The site on this DOPA 4,5-dioxygenase poses a mixed chemical problem: a largely helical surface where nonpolar side chains lie among acidic and other polar groups. A nanobody has to cover the greasy parts without leaving the polar ones cut off from water and unpartnered. Every structure and change in binding below is predicted, not measured.

Target: MSLFRDYHAHVYFDPHEAGEAERLCLSMRDALGVAMGRVHSRPVGPHPRGSCQMTIPADRLSEALPWMMVHRGNFTVFCHGNSGNDLADHTAHVMWLGDSERLNLDQFRPN

Starting nanobody: QVQLVESGGGLVQAGGSLRLSCAASESLRNALEYGWFRQAPGPEREFVATIFWNGGLTYYRNSVKGRFTISRDNAKNTVYLQMNNMKPEDTAVYYCAALEFSSDGKRVTWDYWGQGTQVTVSS

Folding the sequences together gives this model.
């Protein structure tokens, strides 16, 4: 039993990089059999740039992490666990492949 | 200079087996990953299987999982693709490839390719 139900990996990109970022995510899906979200060319949710979400099952992280390390090139990948606590998952339960970036956490703040 | 040489292609009946070999030159000692890709009639070359240089992790296209096995003999610097329970849709030219980290550190790409070996699966 894993502490996290699964992991998200968000590939971040600038607008002119969207095609190449999509190709990276498609390659990851094909290599690992992991689910690929929509390619968002503009910031959505907490994300500071264009992004594409990959969903990594809890028992596949040991395969996915090395793959991302080797294949991401210069793309920043924001990876986090999903515990059921969204604020913790975007602050404490995180890994950054590349330089970390400032997230918009407003949606996770108490009213 | 030739850096990757495939062998072992040929004609096989559906349900049969075939083993491909890829001899890698010593000039590829910095390769991070080796792989097999294939191109059926049509424009697209598709991922089949890859293996990290140390043999520790492997990745497979979903349609070949359980039927194909990639492996590496470090002493011979040779990568293999064992293809079992072959199907007509496996018919393609199979290419060995190597992935190195670029010296400028910007992108990691499949820069080295063999000439390809034809695999034909008859029904």
């Amino acid at each position: 039993m894993s502490l996290f139900r699964d992991y998200h990996a968000h590939v971040y990109f600038d607008p002119h990089e969207a095609g190449e970022a999509e190709r990276l995510c498609l390659s990851m899906r094909d290599a690992l059999g992991v689910a690929m979200g929509r390619v968002h060319s503009r910031p959505v949710g907490p994300h500071p740039r264009g992004s594409c979400q990959m969903t990594i099952p809890a028992d596949r992280l040991s395969e996915a992490l090395p793959w991302m390390m080797v294949h991401r090139g210069n793309f920043t990948v924001f990876c986090h666990g999903n515990s059921g606590n969204d604020l913790a998952d975007h602050t404490a339960h995180v890994m950054w492949l590349g330089d970390s970036e400032r997230l918009n956490l407003d949606q996770f703040r108490p009213n | 200079q030739v850096q990757l040489v495939e062998s072992g292609g040929g004609l096989v009946q559906a349900g049969g087996s075939l083993r491909l070999s890829c001899a890698a030159s010593e000039s590829l000692r910095n390769a991070l990953e080796y792989g097999w890709f294939r191109q059926a009639p049509g424009p697209e070359r598709e991922f089949v299987a890859t293996i990290f240089w140390n043999g520790g992790l492997t990745y497979y296209r979903n349609s070949v999982k359980g039927r194909f096995t990639i492996s590496r003999d470090n002493a011979k610097n040779t990568v293999y693709l064992q293809m079992n329970n072959m199907k007509p849709e496996d018919t393609a030219v199979y290419y060995c490839a190597a992935l190195e980290f670029s010296s400028d550190g910007k992108r990691v790409t499949w820069d080295y390719w063999g000439q390809g070996t034809q695999v034909t699966v008859s029904s």

Numbering is sequential along each chain, with no antibody scheme. Each design is built from, and compared with, the best so far. That reference begins as the starting nanobody, and all swaps are in the binder.

## Design 1

The swaps are Tyr59 to Arg in CDR2 and Arg107 to Asn in CDR3. Tyr59 lies against target Leu32, Glu63 and Trp67 and hydrogen bonds to the Glu63 backbone. Arg107 forms salt bridges with target Glu17 and Glu20 and rests on Glu20 and Phe75. Predicted affinity is much lower. No reliable complex emerges, and either swap could be responsible.

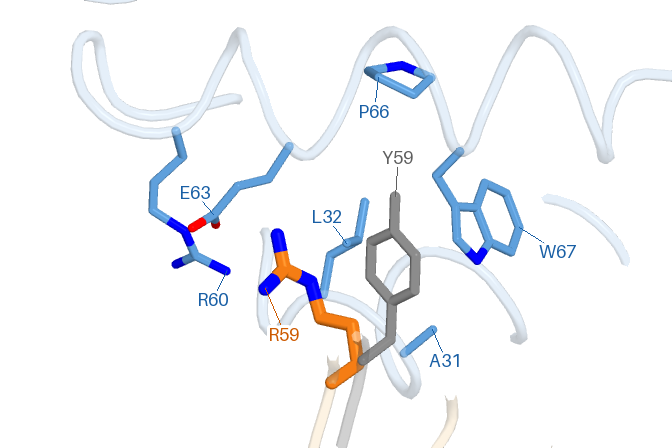
Tyr59 (gray) to Arg (orange), with target residues in blue, including Leu32, Glu63 and Trp67. Throughout, dashed lines are the polar contacts of just the one model drawn; the description keeps to bonds found in a majority of the models.

## Design 2

Tyr59 to Arg now comes alone, replacing the ring beside target Leu32, Glu63 and Trp67. This is expected to be a much weaker binder, with no dependable placement. Arginine might seem a match for Glu63, but the leucine and tryptophan probably need an aromatic face more than the glutamate needs a countercharge.

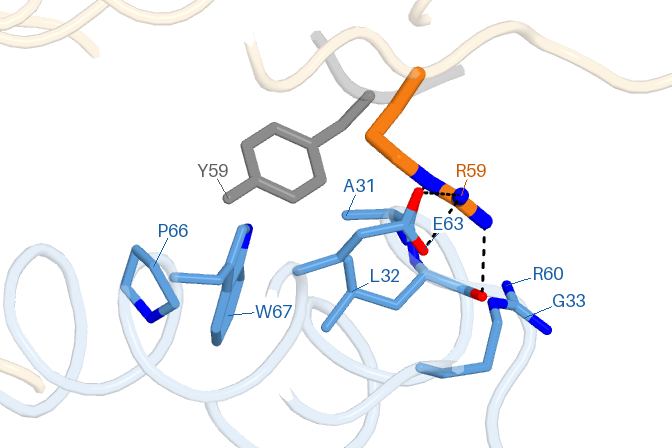
Tyr59 to Arg among target Leu32, Glu63, Pro66 and Trp67.

## Design 3

CDR3 takes Leu99 to Tyr and Lys106 to Thr. Leu99 grazes target Val70 and His71, while Lys106 lies against target Asn74, their backbones hydrogen bonded. Predicted affinity falls steeply, and the binding geometry becomes uncertain. Added bulk at 99 or a β-branch disturbing the backbone at 106 could each explain it.

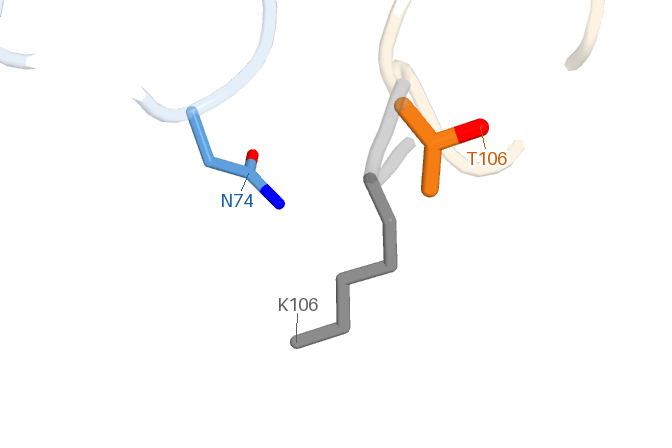
Lys106 to Thr beside target Asn74.

## Design 4

Glu33 to Thr in CDR1 accompanies Val108 to Met in CDR3. Glu33 hydrogen bonds to target His71, and Val108 brushes target Val70 and Gly73. A far weaker binder is expected, with no trustworthy contacts to inspect. Threonine may be too short to reach the histidine, though the methionine could also matter.

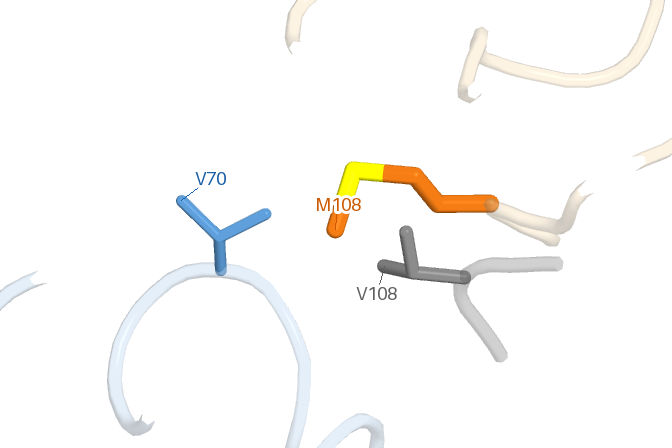
Val108 to Met near target Val70, with the variant overlaid on the reference pose.

## Design 5

Here the swaps are Leu99 to Met, at the edge of target Val70 and His71, and Arg107 to Lys, facing target Glu17, Glu20 and Phe75. Predicted affinity is lower. Met99 settles against His71, but Lys107 holds no lasting contact. Positive charge alone apparently cannot do the job at 107, perhaps because lysine lacks arginine's flat end, although neither swap is isolated.

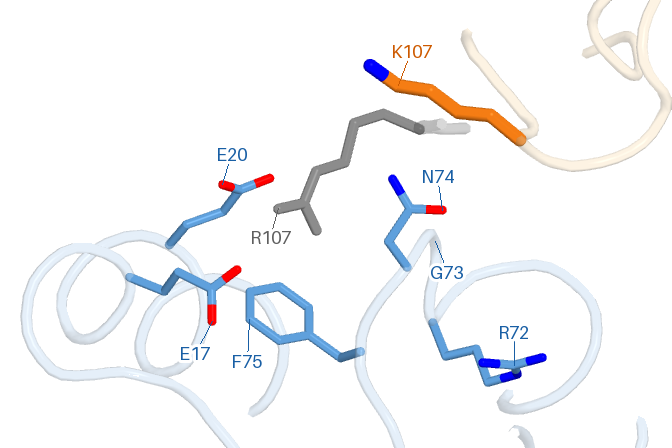
Arg107 to Lys near target Glu17, Glu20 and Phe75.

## Design 6

Leu57 to Ile changes a CDR2 residue resting on target Pro66, and Lys106 to Gly changes the backbone partner of target Asn74. Predicted affinity is much lower, and the nanobody finds no convincing position. Glycine can still make backbone hydrogen bonds but may loosen the loop, while isoleucine may fit the proline less well.

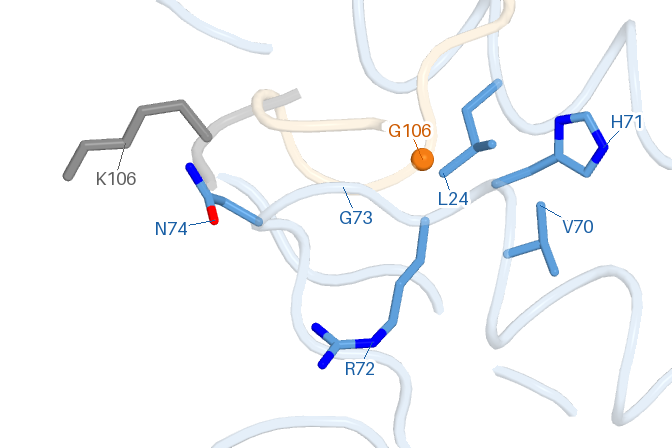
Lys106 to Gly overlaid on the reference pose, near target His71, Gly73 and Asn74.

## Design 7

Phe52 to Val in CDR2 is paired with Lys106 to Leu. Phe52 covers target Pro66 and Val70, and Lys106 adjoins target Asn74. The pair is expected to bind far more weakly, and the complex is poorly defined. Valine probably cannot span the surface the ring covers, but the leucine's share is unknown.

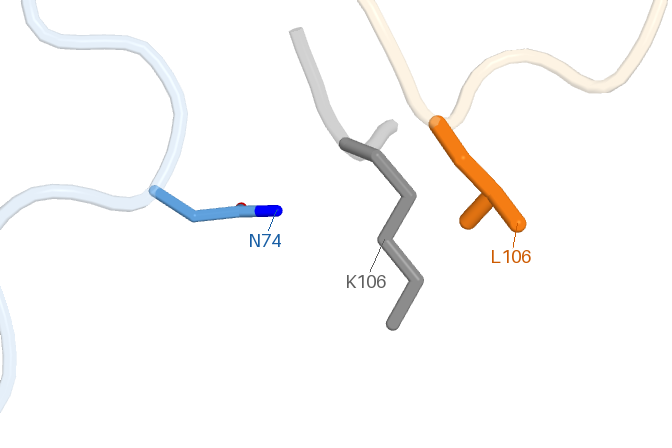
Lys106 to Leu by target Asn74, with the variant placed on the reference pose.

## Design 8

Leu57 to Tyr puts a ring where leucine meets target Pro66. The result is expected to be a weaker binder. Tyr57 still contacts Pro66 and adds a hydrogen bond to the backbone of target Ser62, so the contacts alone do not explain the loss. An extra hydrogen bond need not repay the cost of displacing water and accommodating bulk.

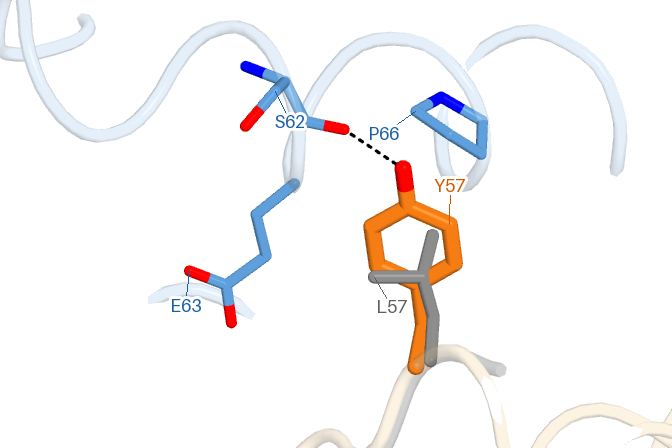
Leu57 to Tyr with target Ser62, Glu63 and Pro66.

## Design 9

Gly105 to Ser adds a small side chain where CDR3 skims target Asn74. Predicted affinity is essentially unchanged, so the reference stays. Serine makes the same glancing contact, suggesting there is room for it but little to grip.

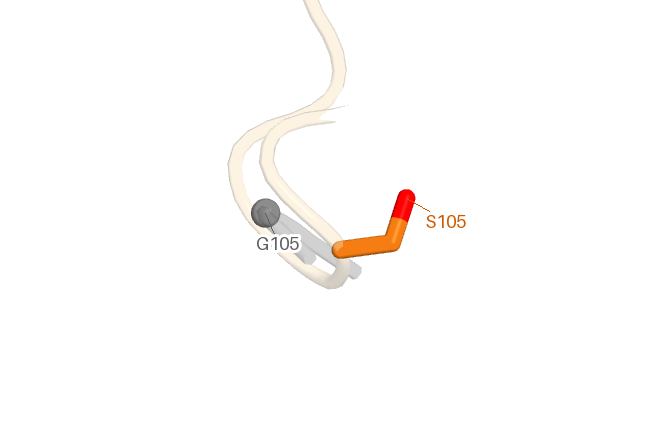
Gly105 to Ser, with the old binder overlaid on the new pose and no target residue close enough to draw.

## Design 10

Leu99 to Tyr appears by itself, at the light contact with target Val70 and His71. Predicted affinity drops sharply, and no credible bound arrangement remains. A marginal contact evidently does not imply free space: the rigid ring may crowd the target or the binder's own loops.

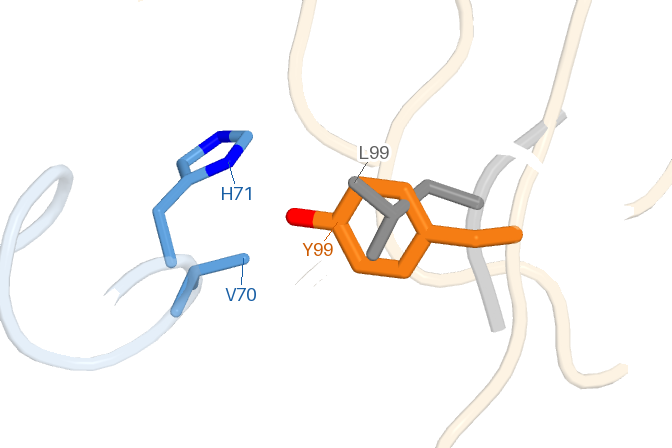
Leu99 to Tyr superimposed on the reference pose, beside target Val70 and His71.

## Design 11

Tyr59 to Leu replaces the ring against target Leu32, Glu63 and Trp67, and Leu99 to Gln puts an amide near target Val70 and His71. This is expected to be a much weaker binder, with no settled interface. Leucine lacks tyrosine's reach and hydroxyl, and glutamine may be too polar for its surroundings. Either could account for the loss.

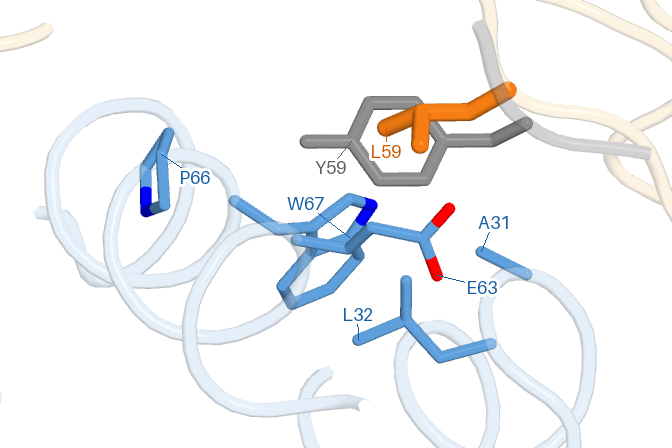
Tyr59 to Leu among target Leu32, Glu63 and Trp67.

## Design 12

The only swap is Phe52 to Thr, over target Pro66 and Val70. Predicted affinity is far lower, and the placement is unreliable. A small polar side chain likely leaves this hydrophobic patch uncovered, with no side chain there to accept its hydrogen bond.

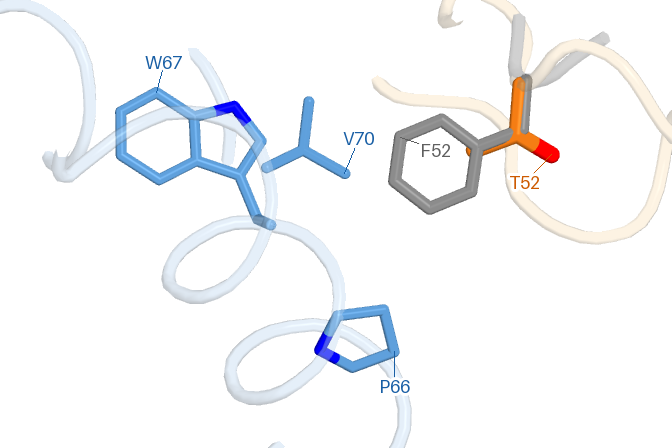
Phe52 to Thr laid onto the reference pose, with target Pro66, Trp67 and Val70.

## Design 13

Phe52 to Trp enlarges the ring on target Pro66 and Val70, alongside Lys106 to Leu at target Asn74. Much weaker binding is predicted, without a clear docking arrangement. Tryptophan may be too large, but Leu106 also appears in design 7 and could be harming both.

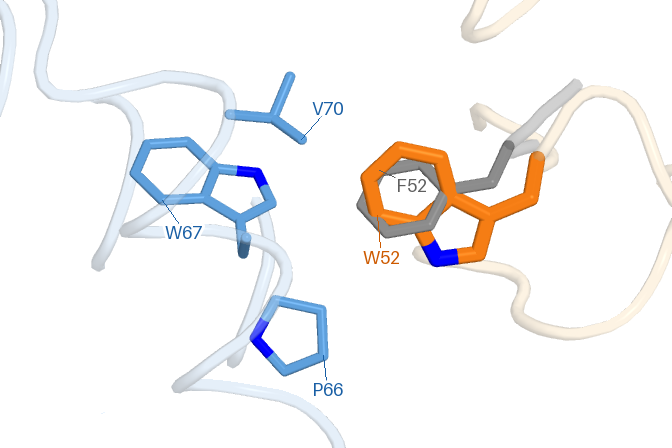
Phe52 to Trp beside target Pro66, Trp67 and Val70.

## Design 14

Glu33 to Ser shortens the hydrogen bond partner of target His71, and Tyr59 to Arg again replaces the ring at target Leu32, Glu63 and Trp67. Predicted affinity is much lower, with no dependable complex. Arg59 does that alone, so little can be learned about Ser33.

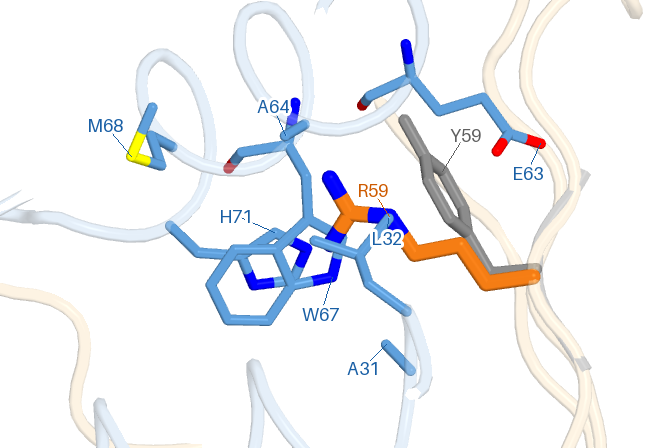
Tyr59 to Arg overlaid on the reference pose, near target Leu32, Glu63, Trp67 and His71.

## Design 15

The binder's own Leu32, in CDR1, just reaches target Val70, while Leu57 sits on target Pro66. The swaps are Leu32 to Pro and Leu57 to Val. A far weaker binder is expected, and its contacts cannot be assigned reliably. Proline could distort CDR1 next to Glu33, and valine could fall short of Pro66.

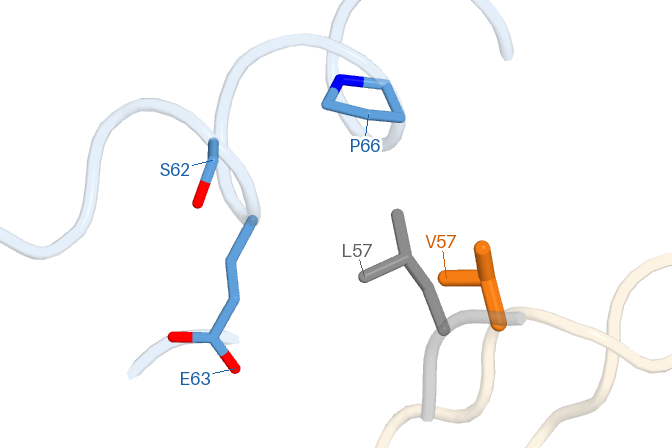
Leu57 to Val with target Ser62, Glu63 and Pro66.

## Design 16

Leu57 to Gln changes polarity more than size at the contact with target Pro66. Predicted affinity is much lower, and no well-defined complex forms. Since tyrosine costs less here, the likely requirement is a nonpolar surface against the proline ring.

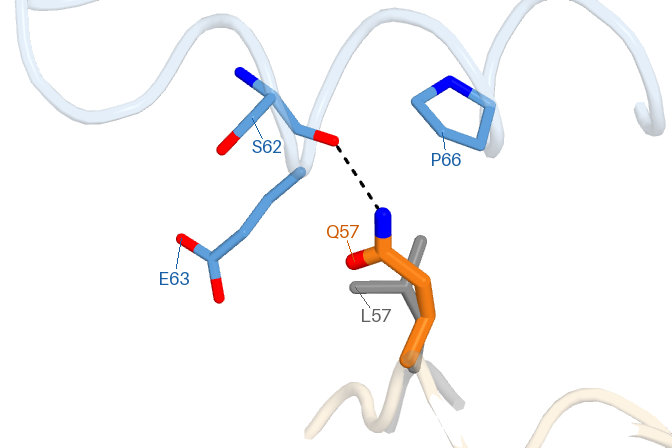
Leu57 to Gln near target Ser62, Glu63 and Pro66.

## Design 17

Gly56 to Ala in CDR2 comes with Asp104 to Ser in CDR3. Neither old residue touches the target consistently. Predicted affinity is higher, and this becomes the reference. The new residues make no lasting contact either, but binder Arg61 gains a salt bridge to target Asp30. The effect looks indirect: alanine may stiffen its loop, or losing a negative charge may suit an acidic site. The two swaps cannot be separated.

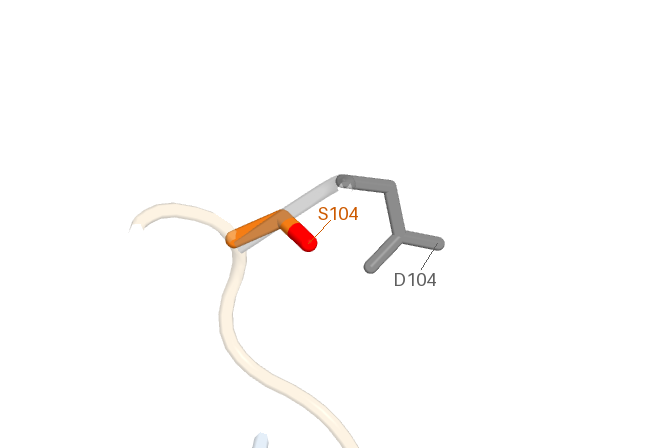
Asp104 to Ser, with the old binder laid onto the new pose and no target residue within drawing range.

## Design 18

The swap is Arg107 to Phe. In the current reference, which carries Ala56 and Ser104, the arginine only brushes target Gly73 and lacks its original salt bridges. This design is expected to be a stronger binder and takes over as the reference. Phe107 lies against target Glu20 and Phe75, while binder Arg61 loses its bridge to target Asp30. A flat ring plausibly suits Phe75 and the glutamate's carbon stem, restoring packing that arginine provides in the starting design.

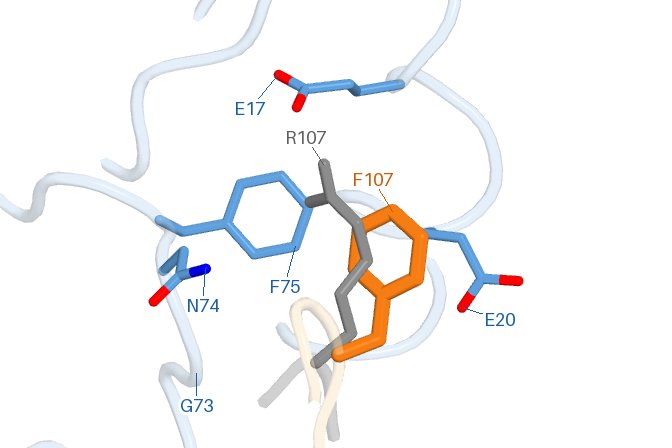
Arg107 to Phe with target Glu17, Glu20, Gly73 and Phe75.

## Design 19

Thr58 to Ser in CDR2 joins Gly105 to Ser. The old residues lightly touch target Glu63 and Asn74, respectively. Predicted affinity rises, and both swaps are kept. Ser58 has no persistent contact and Ser105 still only skims Asn74, so their contacts do not explain the gain. Ser105 is neutral in design 9, but the background has changed, so Ser58 cannot take sole credit.

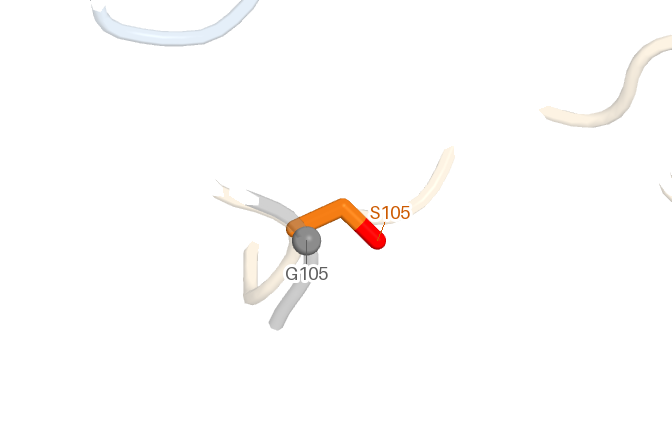
Gly105 to Ser, with no target residue near enough to show.

## The best design and its lessons

Design 19 is the best overall, with a confidently modelled interface and much higher predicted affinity than the start. It carries Gly56 to Ala, Thr58 to Ser, Asp104 to Ser, Gly105 to Ser and Arg107 to Phe.

Final nanobody: QVQLVESGGGLVQAGGSLRLSCAASESLRNALEYGWFRQAPGPEREFVATIFWNGALSYYRNSVKGRFTISRDNAKNTVYLQMNNMKPEDTAVYYCAALEFSSSSKFVTWDYWGQGTQVTVSS

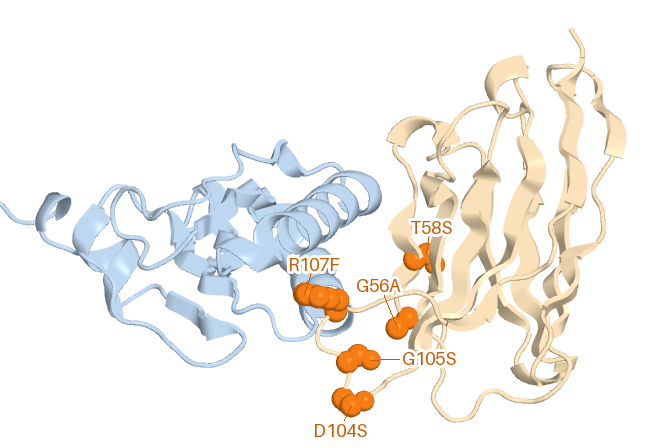
The whole final complex, with the target pale blue, the binder pale orange and side chains that differ from the start as orange spheres.

The predictions favor a well-fitted hydrophobic face in CDR2. That means tyrosine at 59, against target Ala31, Leu32, Glu63 and Trp67 and hydrogen bonded to the Glu63 backbone, phenylalanine at 52 over target Pro66 and Val70, and leucine at 57 on target Glu63 and Pro66. Framework Phe47, never varied, extends this face onto target Asp30 and Ala31.

In CDR3 they favor an aromatic ring at 107, against target Glu20 and Phe75, and keeping leucine at 99. Target His71 is met by binder Val108 and a hydrogen bond from binder Glu33. Binder Lys106 pairs backbones with target Asn74 and ends up salt bridged to target Glu17. Keeping these last residues is prudent, though none is swapped alone. Framework Lys65 remains near target Arg60, a possible repulsion left untested.

The predictions disfavor polar replacements at 52 and 57, tyrosine at 57 or 99, and trading the ring at 59 for a positive charge just because a glutamate is nearby. They favor preserving that core, offering target Phe75 a flat neighbour, and making modest swaps to small residues at the rim.